A Helical Minibinder Against a Bacillales Deaminase

The target was a deaminase from Bacillales, or possibly one domain of it. The site combined a strand surface bearing valines and a tryptophan with neighboring loops and several polar side chains. The binder was a helical protein of 92 residues. All structures and outcomes described here were predicted computationally, and none was tested by experiment.

Target sequence: MDICAKLQVKAVIVKDNQVIAEGTNSPIDPCDGNCEVNKACIKTIHAENQALMLCARKGVSTDGAECWVTHLPCPDCTKNLNQAGIKRIYYMNEYPHRYENNFSDGMELMKI

Starting binder: GELSEEEEEELEEEEYEIPEANRLMVLIKFLIAVMENFPKDKKERKEYARTAARIIKENRDKLTPRMLDRLIKLMKKKNPEMAEIVLKELNQ

The two are predicted to dock like this:
Amino acid sequence: MDICAKLQVKAVIVKDNQVIAEGTNSPIDPCDGNCEVNKACIKTIHAENQALMLCARKGVSTDGAECWVTHLPCPDCTKNLNQAGIKRIYYMNEYPHRYENNFSDGMELMKI
Amino acid sequence: GELSEEEEEELEEEEYEIPEANRLMVLIKFLIAVMENFPKDKKERKEYARTAARIIKENRDKLTPRMLDRLIKLMKKKNPEMAEIVLKELNQ
Repeated sequence: MDICAKLQVKAVIVKDNQVIAEGTNSPIDPCDGNCEVNKACIKTIHAENQALMLCARKGVSTDGAECWVTHLPCPDCTKNLNQAGIKRIYYMNEYPHRYENNFSDGMELMKI
Repeated sequence: GELSEEEEEELEEEEYEIPEANRLMVLIKFLIAVMENFPKDKKERKEYARTAARIIKENRDKLTPRMLDRLIKLMKKKNPEMAEIVLKELNQ
């Protein structure tokens, strides 16, 4: 009965008008079905963070890059994007009641 | 004009008065990425398809017939259901 990822999110990291990494919210390892805590999958990495970690594994700098994503990032993902040097976030959809006061900390947030 | 894949590469190398063409190419690449892992929920899939169609409509004057044909073919390959909705919206 375990559902590892209920919302499908796709993110790409773009630098110099090129997609340098893609991420999808997915389990970090094969899910054995025991990953849900309080109706949330604890083994799922968010799409934004998966894309950032792919850049890290590839040795590609994200400083000055931008993030295109299907849904407005949560606060934790926003902090990670900021610390990775992302300057701009493009998102397609909002989560109601989630980010009246989203703190971009020097990043531009642009709904597309 | 009509563009081939080689002409698309040439267009990307050209300097534009406005960088909108480069941004359109990034948008297209993002939409292609979304098509690979679209939502499992039928209602959300329809919402994504309509959003994609709106974005394509709003930027249609910046898309050559070949670019649009390529995008439609990729949408059909990745998600025939979603491509069908997008095409219906584009023909309104």

At the outset, the binder's second helix lay across the strands, while its third met loops around target T70 and M92. Each candidate was made from the best design so far, the parent sequence, and compared with it. Mutations always refer to the binder.

The first candidate carried K40→Y, in the loop between these helices. Predicted affinity was higher. The lysine had only grazed target Q8, whereas the tyrosine packed against both Q8 and I3, probably because a ring offers a broader, less mobile surface. Y40 entered the parent sequence.

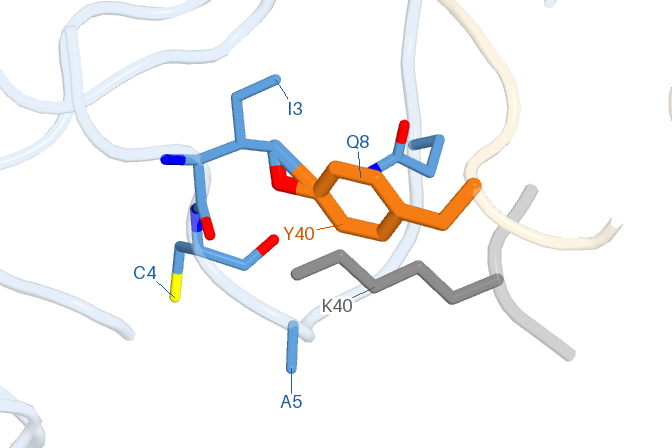
K40→Y near target I3, C4, A5 and Q8, with the old side chain gray, the new one orange and target residues blue. Here and below, any dashes link polar atoms that lie close in one sampled model; the text follows the consensus of the predictions, so the two can differ.

R23→V, in the second helix, was paired with Y40→W. Computed binding fell steeply, and no reliable pose emerged. R23 had formed hydrogen bonds to target N17 and Y90 and a salt bridge to E66, none of which a valine side chain can supply. The larger ring at position 40 may also have contributed.

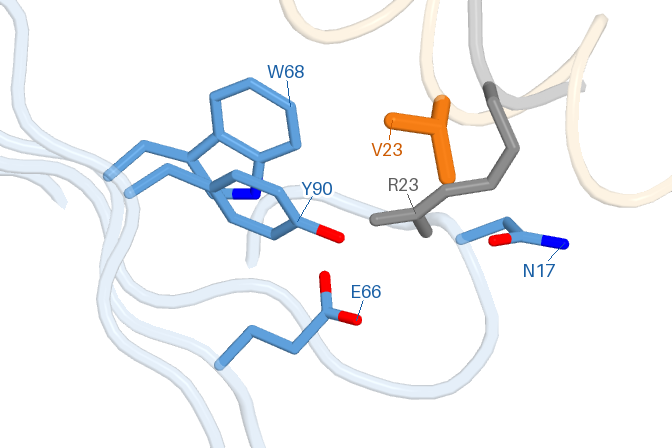
R23→V with target N17, E66, W68 and Y90.

With K29→I, also in the second helix, the candidate ranked far lower. The lysine had only brushed target N17, Q18 and V19, yet the variant could not be placed with confidence. Such light contacts do not explain so large a loss.

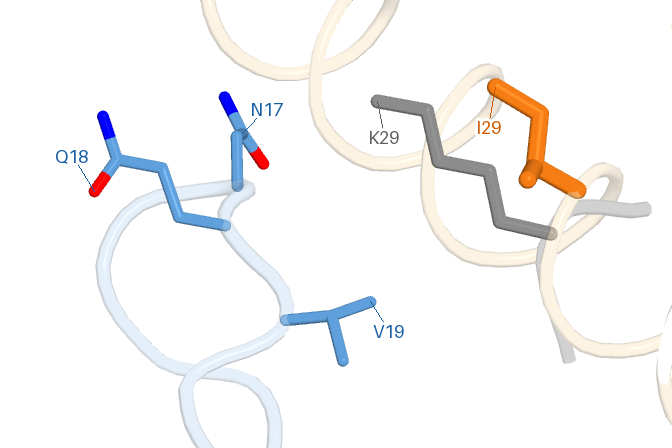
K29→I beside target N17, Q18 and V19.

The next candidate combined F30→W in the second helix with F38→I in the following loop. It was predicted to bind much more weakly. F30 had packed against target V12, W68, V69, T70, M92 and I112. Tryptophan kept most of these and reached K10 but lost I112, while I38 exchanged target V9 for K10. Binder R23 also lost its hydrogen bond to target N17. The bulkier ring may have fitted poorly, although neither mutation was tested alone.

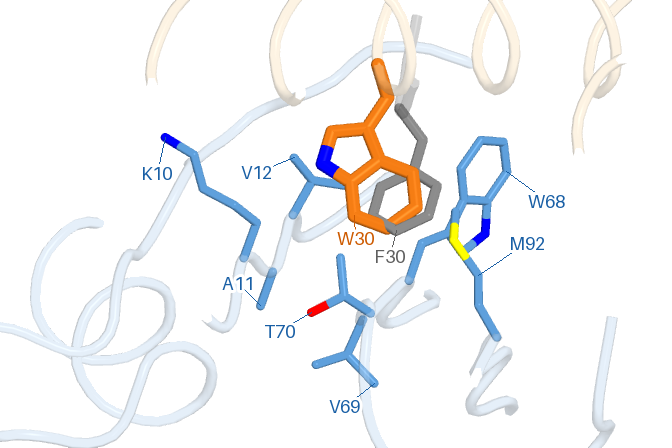
F30→W among target K10, V12, W68, T70 and M92.

A33→G, in the second helix, lowered predicted affinity. Alanine had lightly touched target K10, V12 and E22, and glycine retained only K10. New contacts appeared elsewhere, but binder R23 lost target N17 and binder F30 lost I112. Removing the methyl group may have loosened both the packing and the helix.

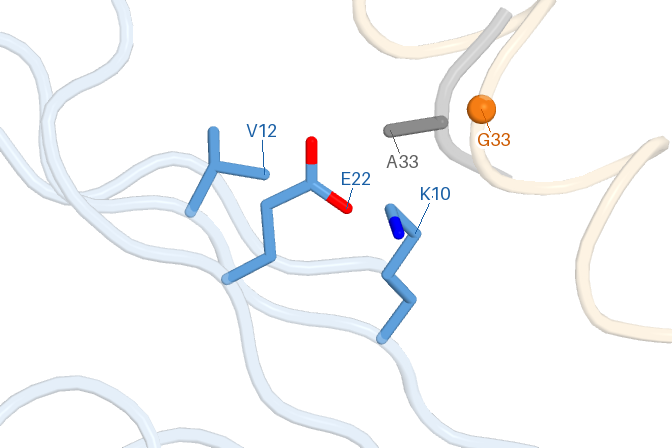
A33→G near target K10, V12 and E22.

K29→L ranked below the parent sequence. Leucine made no lasting contact where lysine had skimmed target N17, Q18 and V19. Since leucine suits helices and still fared worse, as isoleucine had, the lysine's charge or flexibility may have mattered.

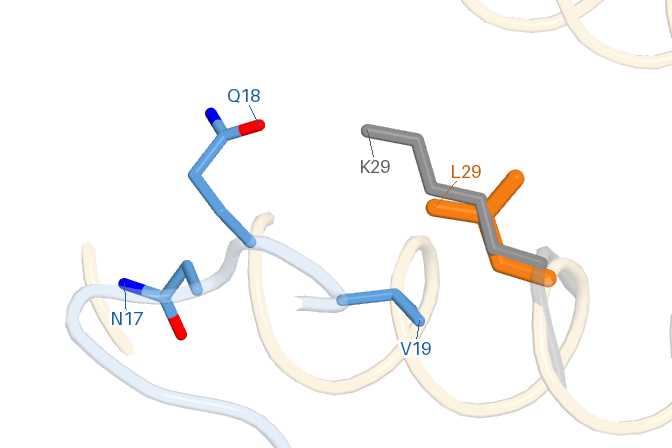
K29→L beside target N17, Q18 and V19.

V26→L in the second helix came with P39→Q in the loop, and computed binding went down. Valine had packed on target V14, N17 and W68, but leucine missed W68. Position 39 barely reached target Q8 in either form. Binder R23 and F30 again gave up N17 and I112 while gaining other contacts. Leucine may have nudged the helix, though the loss of proline could also have mattered.

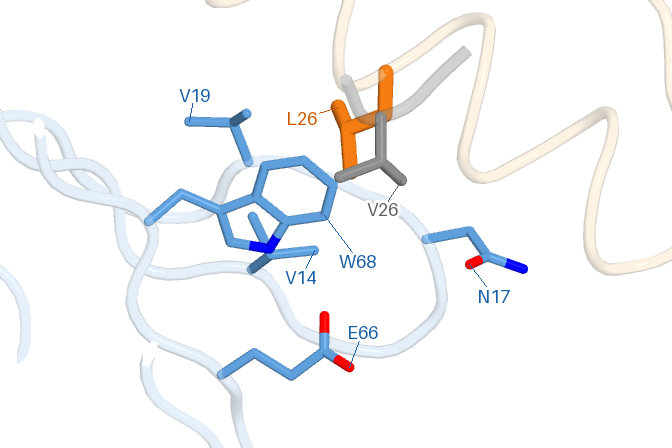
V26→L with target V14, N17, V19, E66 and W68.

Y48→M, in the third helix, left the ranking essentially unchanged. Tyrosine had rested on target M92, and methionine reached T70 as well. Gains and losses elsewhere may have balanced, and the parent sequence was retained.

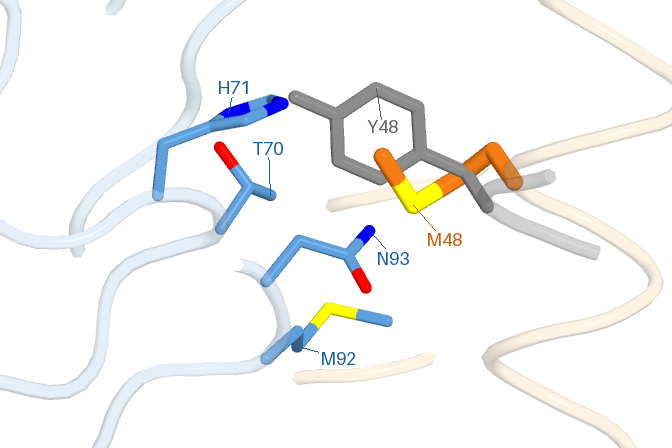
Y48→M near target T70, H71, M92 and N93, with the old binder laid onto the new pose.

For E36→P, just after the second helix, predicted affinity was far lower. The mutation removed a negative charge close to target E22, which might have helped, but no dependable pose was found. Proline restricts the backbone and lacks an amide hydrogen, so it may have distorted the turn.

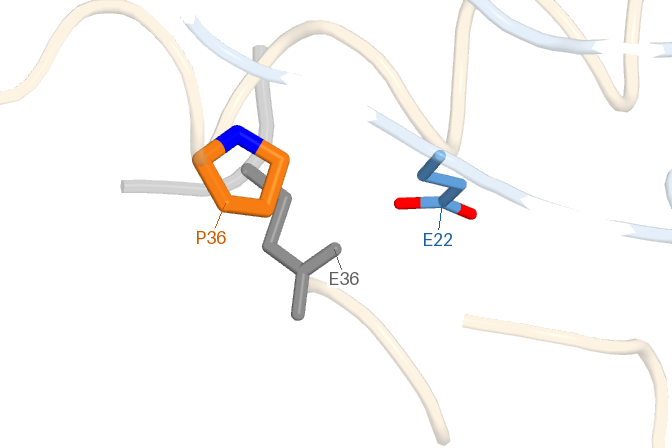
E36→P near target E22, with the variant laid onto the earlier design's pose.

The candidate with T51→S, in the third helix, was predicted to bind more tightly. Threonine had made no stable contact in the parent sequence, whereas serine packed on target M92 and formed a hydrogen bond to N93. Binder A33 and E44 gained hydrogen bonds to target K10 and Q8, although two packing contacts were lost elsewhere. Dropping a methyl group while keeping the hydroxyl perhaps let the helix settle more favorably. S51 was carried forward.

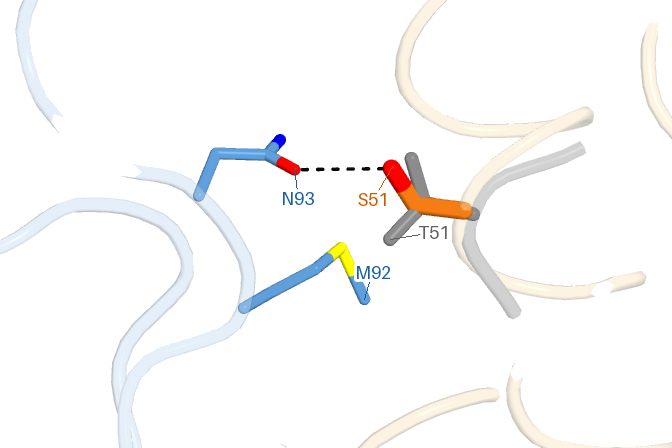
T51→S with target M92 and N93, the old binder laid onto the new pose.

One turn farther along, I55→V ranked lower. Isoleucine had packed against target M92 and I112, while valine scarcely reached I112. The shorter side chain apparently left this hydrophobic patch underfilled.

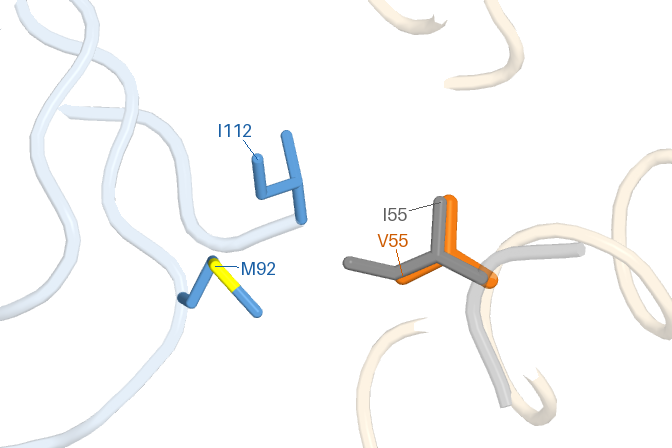
I55→V against target M92 and I112.

Combining R23→Q with F30→W sent computed binding sharply down, leaving no trustworthy pose. Glutamine can form hydrogen bonds but cannot replace arginine's salt bridge to target E66, and tryptophan enlarged a ring already surrounded by target W68, M92 and their neighbors. Either change could have been responsible.

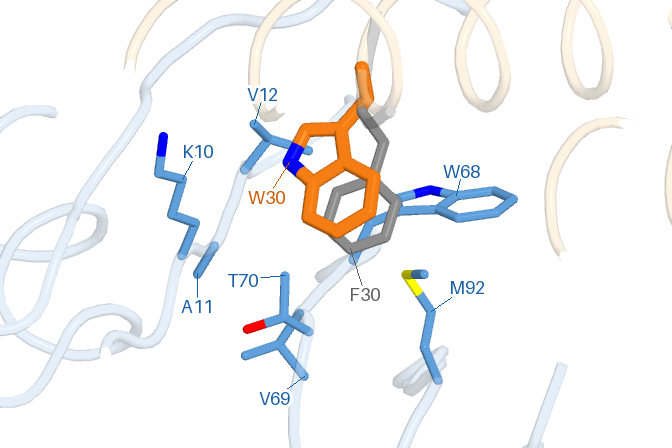
F30→W among target V12, W68, V69, T70 and M92.

D41→Y in the loop was joined by E44→M in the third helix. Predicted affinity dropped greatly, and the pose became uncertain. D41 had no regular target partner, but E44 had packed on target Q8 and formed a hydrogen bond to its backbone. Acidic residues near the start of a helix often stabilize it, so replacing both may have disturbed the binder itself.

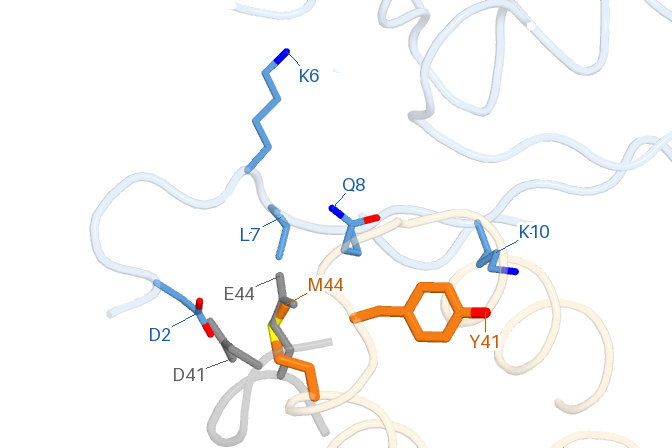
D41→Y and E44→M near target K6, L7, Q8 and K10, with the variant laid onto the earlier design's pose.

With V34→A, late in the second helix, the binder was predicted to bind more weakly. Valine had packed on target T70 and M92, whereas alanine only skirted K10 and T70. The pose shifted, breaking the hydrogen bonds from binder A33 to target K10 and from binder E44 to target Q8. Valine's bulk seems to have helped position the helix.

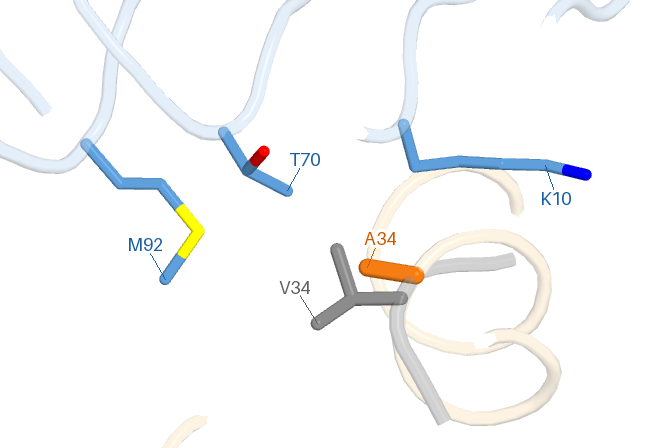
V34→A near target K10, T70 and M92.

E2→S, near the amino terminus, was combined with Y48→M. Computed binding went up. The glutamate had no persistent contact, but serine bonded to target E22 through both its backbone and its side chain. Methionine kept packing on target T70 and M92 while giving up hydrogen bonds that tyrosine now made to Q8, T70 and H71. The earlier neutral result for Y48→M hints that serine helped, but that test used a different parent sequence. Both mutations were kept.

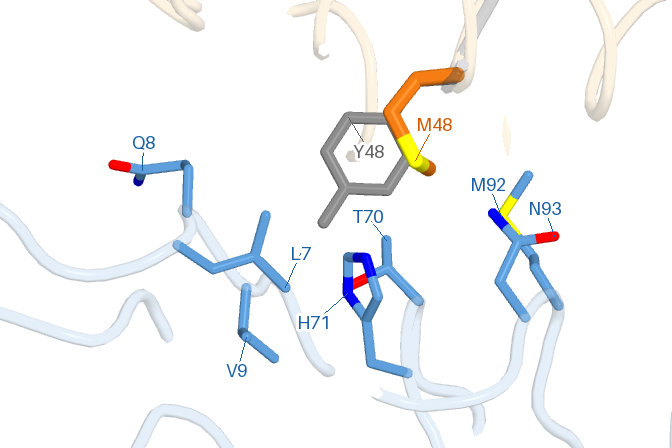
Y48→M with target Q8, T70, H71 and M92.

E44→Q made no appreciable difference to predicted affinity. Glutamate at this stage packed on target L7, and glutamine added packing and a hydrogen bond at Q8. The charge appeared dispensable, but the added contacts brought no gain, so E44 stayed.

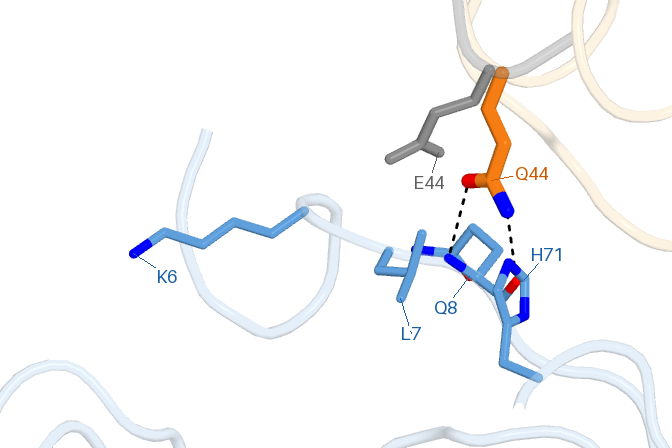
E44→Q beside target K6, L7, Q8 and H71.

The loop mutations F38→A and Y40→K together ranked about level with the parent sequence. Phenylalanine's packing on target Q8 and K10 gave way to a backbone hydrogen bond to Q8, and lysine only grazed the Q8 that tyrosine had packed against. The new bond may have offset the loss of both rings. Neither mutation was adopted.

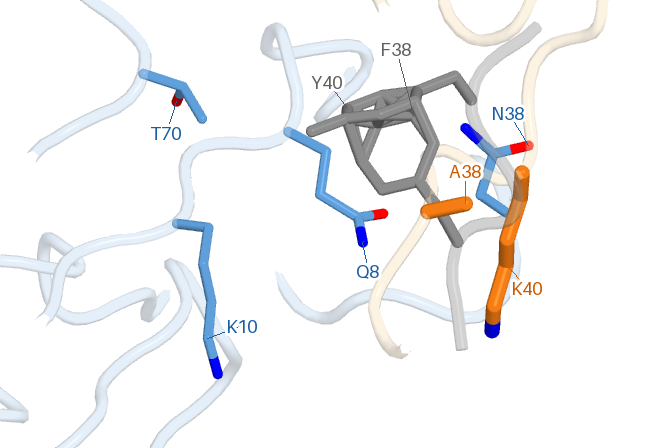
F38→A and Y40→K near target Q8, K10, N38 and T70.

V26→H ranked far lower. Valine had nestled against target V14, N17 and W68, and with histidine no convincing pose remained. A larger, polar ring probably suited this mostly nonpolar space poorly.

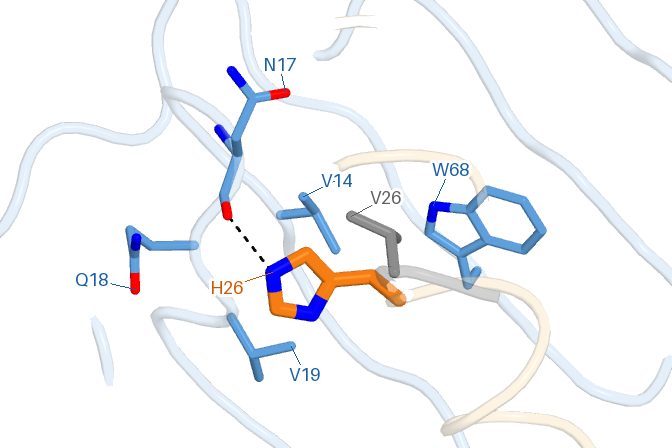
V26→H with target V14, N17, Q18, V19 and W68.

The best design overall carried E2→S, K40→Y, Y48→M and T51→S. It ranked far above the starting binder, and its interface was predicted with confidence.

Final binder: GSLSEEEEEELEEEEYEIPEANRLMVLIKFLIAVMENFPYDKKERKEMARSAARIIKENRDKLTPRMLDRLIKLMKKKNPEMAEIVLKELNQ

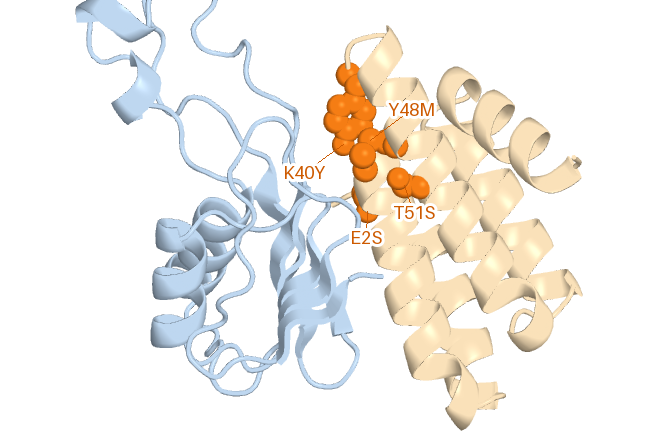
The final complex, with the target pale blue, the binder pale orange and side chains that differ from the start as orange spheres.

For this target, the predictions favor a closely fitted hydrophobic core on the binder: compact V26 against target V14 and W68, F30 among V12, W68 and M92, V34 against T70 and M92, and the full length of I55 against M92 and I112. Around it, they favor arginine at 23 facing target E66 and N17, lysine at 29, alanine at 33 and a small hydroxyl at 51 facing N93. Serine at 2 may help beside target E22. The evidence for R23 and F30 comes only from paired mutations.

Position 44 accepted glutamate or glutamine, and 48 tyrosine or methionine. Tyrosine at 40 helped early but could later be exchanged together with F38. The predictions argue against bulkier residues at 26 and probably 30, smaller ones at 33, 34 and 55, leucine or isoleucine at 29, proline at 36, and hydrophobic replacement of D41 and E44 together.